The starting design is a nanobody that the model cannot place with any confidence on its target, a SUF system NifU family Fe-S cluster assembly protein from Silvanigrellales. Every structure and outcome here is computed, so take each as plausible but untested by experiment.

Target sequence: MTNGLKSSQSVELNALYQEVIVDHSKNPRFKSKNMPCRFCQEGKNPLCGDNITIYCQVEMKENIPNLSVGFDGTGCSISQASASIMCNSMQSVTLAEARNLITEAEKIYTGIIQVNSDDLEQDIEALHGVSKFPVRVKCAALAWKTLSLLLNENFDEAGVPKQGCDKLTNCAQSPLNKRKLKIVSTEN

Starting nanobody: QVKLEESGGGLVQAGGSLRLSCAASERPEGILLMAWFRQAPGAEREFVAVIRWSGGNTYYADSVKGRFTISRDNAKVTVYLQMNNLKREDTAVYFCAVSESLTGYRSPEAYAYWGQGTQVTVSS

Modelled complex:
Amino acid sequence: MTNGLKSSQSVELNALYQEVIVDHSKNPRFKSKNMPCRFCQEGKNPLCGDNITIYCQVEMKENIPNLSVGFDGTGCSISQASASIMCNSMQSVTLAEARNLITEAEKIYTGIIQVNSDDLEQDIEALHGVSKFPVRVKCAALAWKTLSLLLNENFDEAGVPKQGCDKLTNCAQSPLNKRKLKIVSTEN
Amino acid sequence: QVKLEESGGGLVQAGGSLRLSCAASERPEGILLMAWFRQAPGAEREFVAVIRWSGGNTYYADSVKGRFTISRDNAKVTVYLQMNNLKREDTAVYFCAVSESLTGYRSPEAYAYWGQGTQVTVSS
């Protein structure tokens, strides 16, 4: 039982969100099965069976870690598009920038922050389109919560990266990383 | 904390060009956006352009689209505004600002830190 049967939302705003979501779902950015990475984290959404793996590469610039994020996996168009949008936003970012982006995206896809037509020029803002649909919110959240877990587990309190898979060897299949399954939920 | 210093303003004839610079004293931790706003006498501050600090995406107010270009210098913590084909209505004090938020970027309230501004005057 949903408002979807009577879809009376603004046609222009919904169309813009849909175009961005469809583009990222069909043309995912930074999706690769064998992306080089320092850290990886698997995440699952038990409600829909979505399964993603987040890859994180670290480059030290002036002793400050800079992150570049990729993904692989399967799932609904919303979870795949959200992962694509996330990774596109997470190239050569500092840890502080990444954590702030995760927080900002959560405010958007949960509807805490309202998005208007003047804000539609950024792909992350399209995730606001799921905010009225609790099941879609969980799909959108999966990539972001998986990256959040990856960052919390692999950087110490000082922001120093821990030892990880420094080479292009089966990082996603490492016993250390395979046991970090993520069950995604959102607080209302 | 972060200090923003604008430069490059001045007097220019209509149809002319100016390049504004905004230098940050240090890379602000957690910053996501750097933007230009302008304020004519007696008016509210008006969004001009914004650049995503990581990734380099840019967005413009409709009134300046095609005439102004925002850019950044990878080697310096500096953002530029190239203003071409200037019109009399472009006369204003131009401000540089930075934000930790992605939404509301057209609103001055989304920005935590501001420069002191540089005057641009477009004459007949």

Residues are numbered sequentially along each chain, not by an antibody scheme. All mutations are in the nanobody, and each mutant is built from and compared with the best design so far, the incumbent.

What happens if we combine L102F, G104R and R106G in CDR3?

Prediction: The mutant ranks lower than the start. It enlarges a hydrophobic side chain and swaps the places of a flexible glycine and a charged arginine. Neither design has a dependable pose, so contacts cannot explain the result.

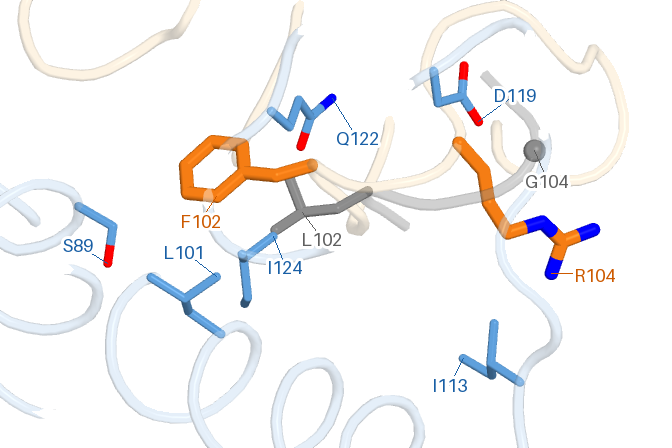
L102F and G104R with target residues including L101, I113, D119 and Q122; in the close-ups, old side chains are gray, new ones orange and target residues blue. In every panel, a dashed line is a polar contact in that particular model; a bond that most other predictions lack is treated as absent in the text.

How about R27F and L32W in CDR1, together with S101E in CDR3?

Prediction: This combination is expected to be damaging. Aromatic rings offer surface to bury, but the nanobody still finds no settled position, and we cannot separate their effect from that of the more negative charge.

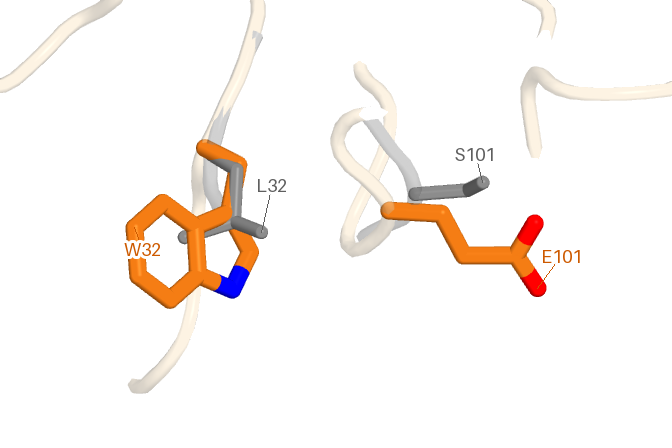
L32W and S101E, with the old binder overlaid on the new pose and no target residue near enough to draw.

What does L32R do by itself in CDR1?

Prediction: It ranks below the incumbent. A hydrophobic side chain becomes long and positively charged. Leucine seems preferable here, though with both poses uncertain we cannot say what it touches.

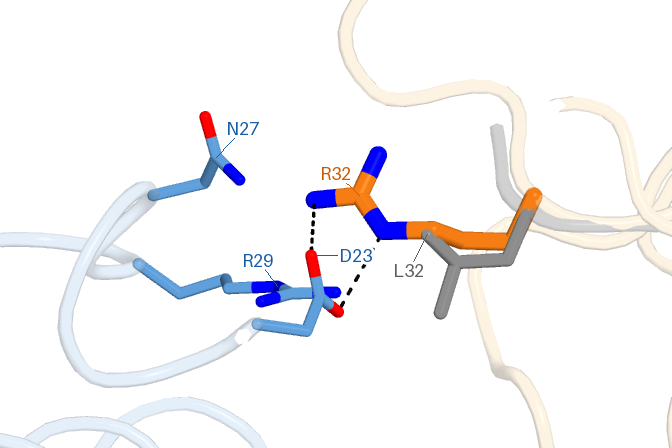
L32R with target D23, N27 and R29, the old binder overlaid on the new pose.

Suppose we make I31V and L32H in CDR1 and L102H in CDR3?

Prediction: The mutations are together predicted to be damaging. Each shrinks a hydrophobic side chain or makes it more polar. Losing nonpolar surface might matter, but there is no reliable interface on which to check that idea.

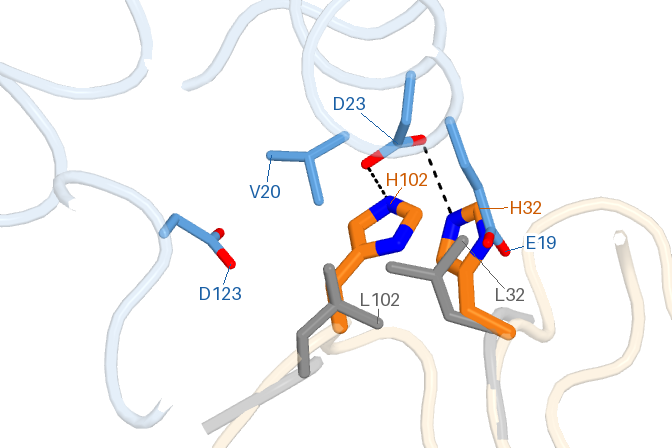
L102H and L32H with target E19, V20, D23 and D123, the old binder overlaid on the new pose.

And L102S alone, in CDR3?

Prediction: Serine ranks lower than leucine. The pose remains undetermined, but this mutant isolates the position, and suggests that a small hydroxyl group is a poor substitute for the branched hydrocarbon.

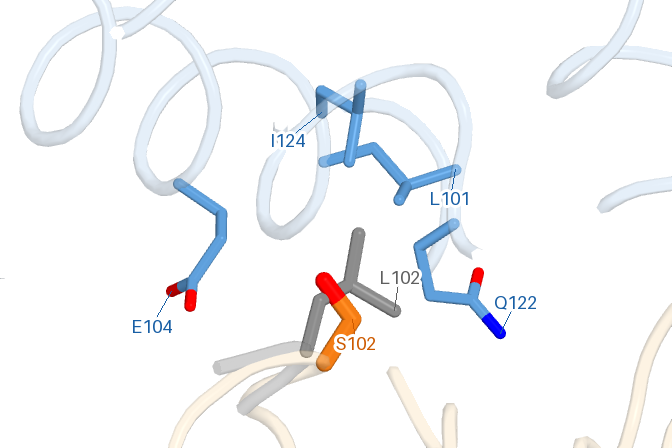
L102S with target L101, E104, Q122 and I124.

Turning to CDR2, what do you expect from R52N?

Prediction: The mutation is computed to be damaging. Asparagine can still form hydrogen bonds, but lacks the reach and charge of arginine. Without a trustworthy pose, we cannot tell which difference counts.

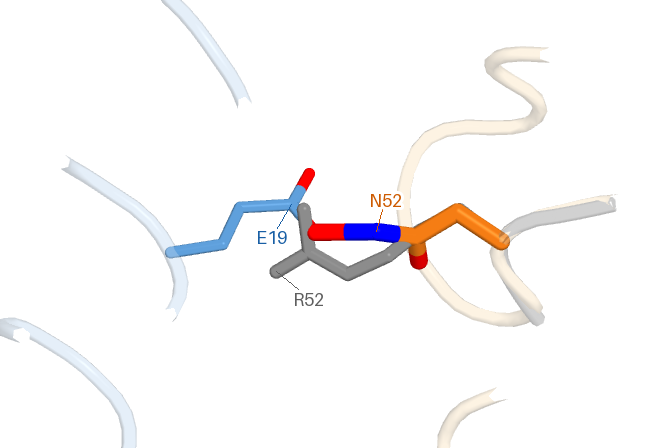
R52N with target E19, the old binder overlaid on the new pose.

What if L33F in CDR1 is joined by G104H and Y105L in CDR3?

Prediction: This mutant ranks higher and becomes the incumbent, so all three mutations are carried forward. We now have a pose we can interpret. The nanobody's F33 rests against target Q122, which its L105 only grazes, and its H104 hydrogen-bonds to the backbone of target Q114.

Both target residues lie in loops, where backbone groups are often free to take a partner. Histidine offers a side-chain hydrogen bond that glycine cannot, and phenylalanine offers a flat face for packing. Either could help, but the mutations arrive together and none can claim the credit.

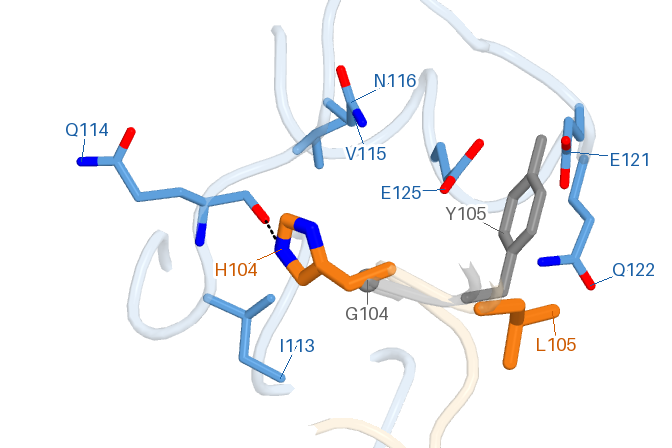
Y105L and G104H with target residues including I113, Q114, N116 and Q122.

On this new background, how does R52T fare in CDR2?

Prediction: It ranks far lower. In the incumbent, R52 hydrogen-bonds to the backbone of S89, in a target helix; with threonine, the model loses confidence in the whole pose. Threonine is probably too short to span that gap. The earlier asparagine is also shorter and uncharged, so both results fit a need for arginine's long, hydrogen-donating side chain.

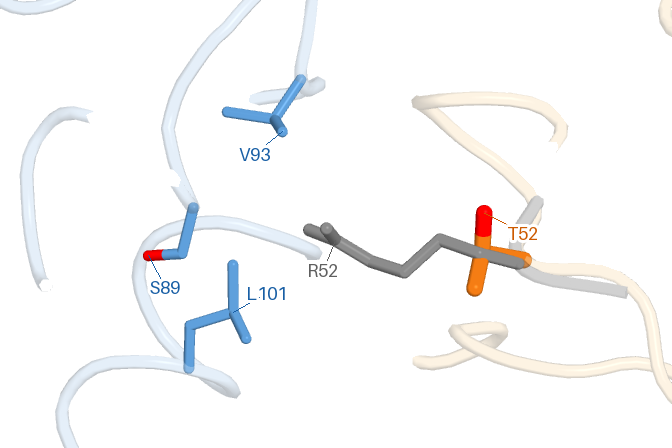
R52T with target S89, V93 and L101, the mutant overlaid on the earlier design's pose.

Back in CDR3, what is the effect of E100T?

Prediction: The mutation is predicted to be highly advantageous, and the incumbent now carries it. Glutamate and threonine both use their backbone to hydrogen-bond to target N100. The differences lie farther along the nanobody's loop: H104 gains a backbone hydrogen bond to target D119, while T103 stops packing against target E125.

This face of the target is acidic, with E97, E104, D118 and D119, so removing a negative charge may ease repulsion and let CDR3 settle differently. That is an inference, since the contact at the mutated position is unchanged.

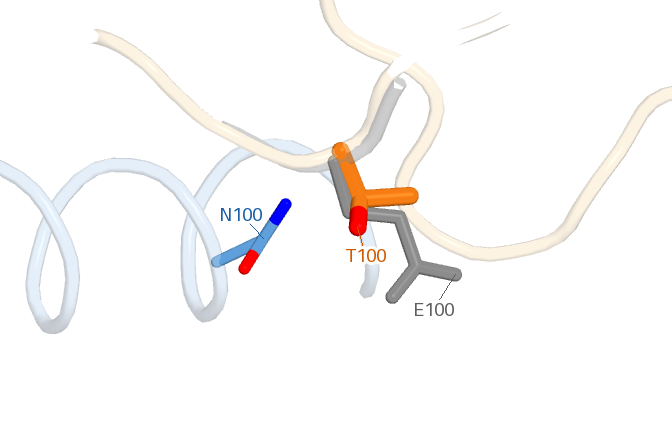
E100T with target N100.

Now take another glutamate, this time in CDR1: what does E29A do?

Prediction: Alanine ranks lower. The nanobody's E29 lies against A96 in a target helix, whereas A29 hardly reaches it. Over in CDR3, H104 also loses its hydrogen bond to the target's Q114 backbone. Glutamate's carbon chain appears to supply useful packing, so removing an acid near this target is no general recipe.

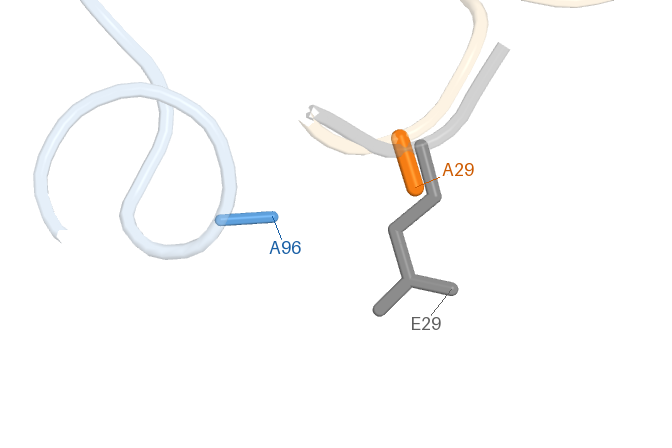
E29A with target A96.

Next door in CDR1, what about G30H?

Prediction: This mutation is expected to be severely damaging. The backbone of G30 hydrogen-bonds to target N100, and with histidine no dependable pose remains. Glycine probably lets the loop approach the helix closely, or adopt a bend that a residue with a bulky side chain finds difficult.

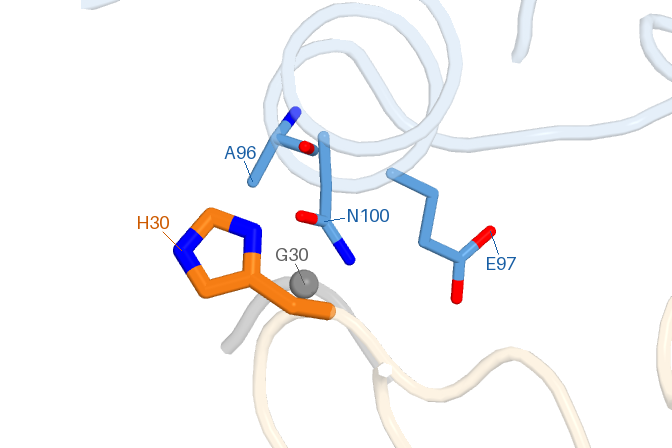
G30H with target A96, E97 and N100.

How does CDR2 respond to S54N?

Prediction: The mutant ranks below the incumbent. Serine and asparagine both pack against target V93 and hydrogen-bond to target E97, so the contacts do not explain the drop. Keeping the same partners need not mean fitting equally well.

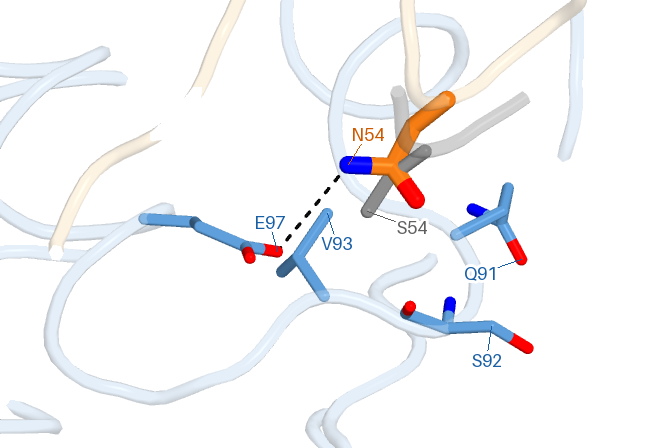
S54N with target Q91, S92, V93 and E97.

What follows from I31F in CDR1 combined with L102F and H104R in CDR3?

Prediction: The mutant ranks much lower, and its placement becomes uncertain. In the incumbent, I31 packs against target E97. The nanobody's L102 nestles among target L101, E104, I108 and I124, while its backbone hydrogen-bonds to target E104 and Q122. Its H104 bonds to the target's Q114 backbone and, through its own backbone, to target D119.

Each replacement is larger or longer, so crowding is a reasonable guess, although we cannot blame any one mutation. Every mutant that replaces L102, with phenylalanine, histidine or serine, has ranked lower, which is consistent with leucine having a suitable size and hydrophobicity.

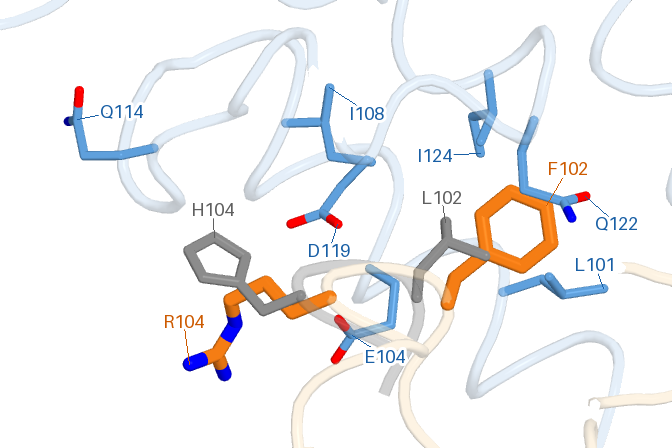
L102F and H104R with target residues including L101, E104, I108, Q114, D119 and I124.

What do you make of R27Y in CDR1?

Prediction: It is predicted to be tolerated, ranking about level with the incumbent, which keeps its arginine. R27 forms a salt bridge with target E97. Tyrosine hydrogen-bonds to that same glutamate and also packs against target T94. The added packing may offset the lost charge pairing, suggesting that a positive charge is optional here.

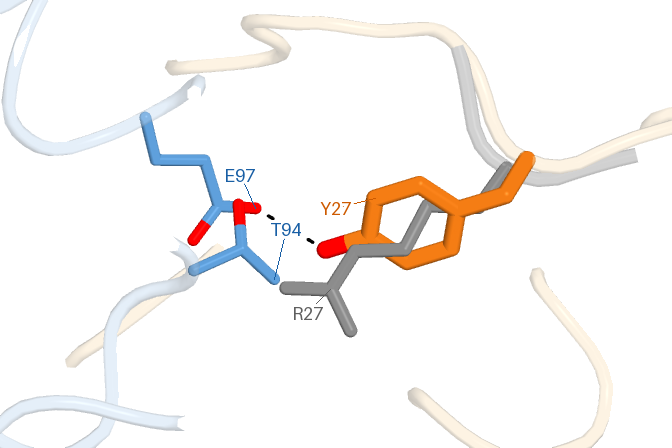
R27Y with target T94 and E97.

What happens with T100M in CDR3?

Prediction: Methionine ranks higher and is carried into the new incumbent. Like glutamate and threonine before it, it hydrogen-bonds to target N100 through its backbone, so that contact does not account for the gain. Both uncharged residues outrank glutamate, but why the longer, more hydrophobic methionine does best is unresolved.

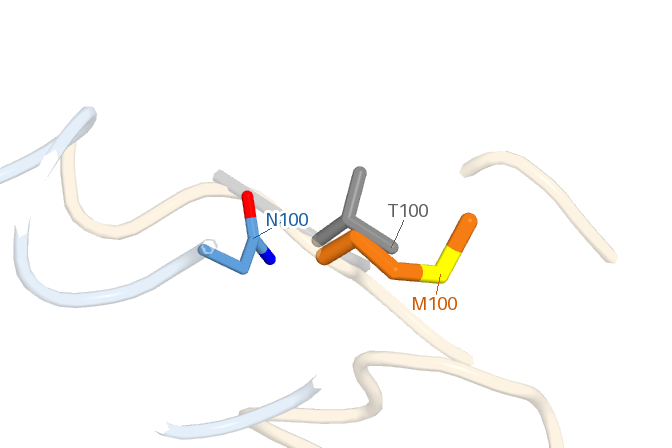
T100M with target N100.

This last incumbent is the best design overall. It ranks far higher than the start and has a confidently modelled interface, with the net mutations L33F, E100M, G104H and Y105L.

Final nanobody: QVKLEESGGGLVQAGGSLRLSCAASERPEGILFMAWFRQAPGAEREFVAVIRWSGGNTYYADSVKGRFTISRDNAKVTVYLQMNNLKREDTAVYFCAVSMSLTHLRSPEAYAYWGQGTQVTVSS

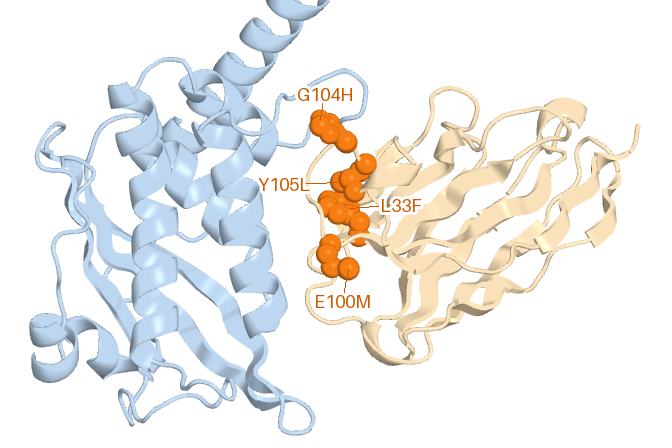
The whole final complex, with the target pale blue, the binder pale orange and side chains that differ from the start shown as orange spheres.

So what does this target want from a binder? The predictions favor a grip on both its helical surface and the neighboring loop. At the center is the nanobody's L102, a medium-sized hydrophobic residue against target L101, I108 and I124, supported by L32 on target L101 and T103 on target I108 and I113. Target N100 takes backbone hydrogen bonds from the binder's G30 and M100; the model prefers glycine at the former and an uncharged residue, best of all methionine, at the latter.

Along the target loop, the favored design has H104 bonding to target Q114 and D119, while L105 and R106 pair backbone to backbone with target D118. Those two residues, with the binder's V50 and Y59, cover target L120, and its F33 and Y59 lie against target Q122. These contacts are modelled, but not individually tested.

Elsewhere, the predictions favor a long R52 reaching the target's S89 backbone, a small S54 that in the final pose bonds to the target's S92 backbone, and enough side chain at binder position 29 to meet target A96. Either arginine or tyrosine at binder position 27 can engage target E97. They argue against shortening R52 or E29, adding bulk at G30 or S54, restoring the acid at position 100, making L32 or L102 polar, and enlarging I31, L102 and H104 together.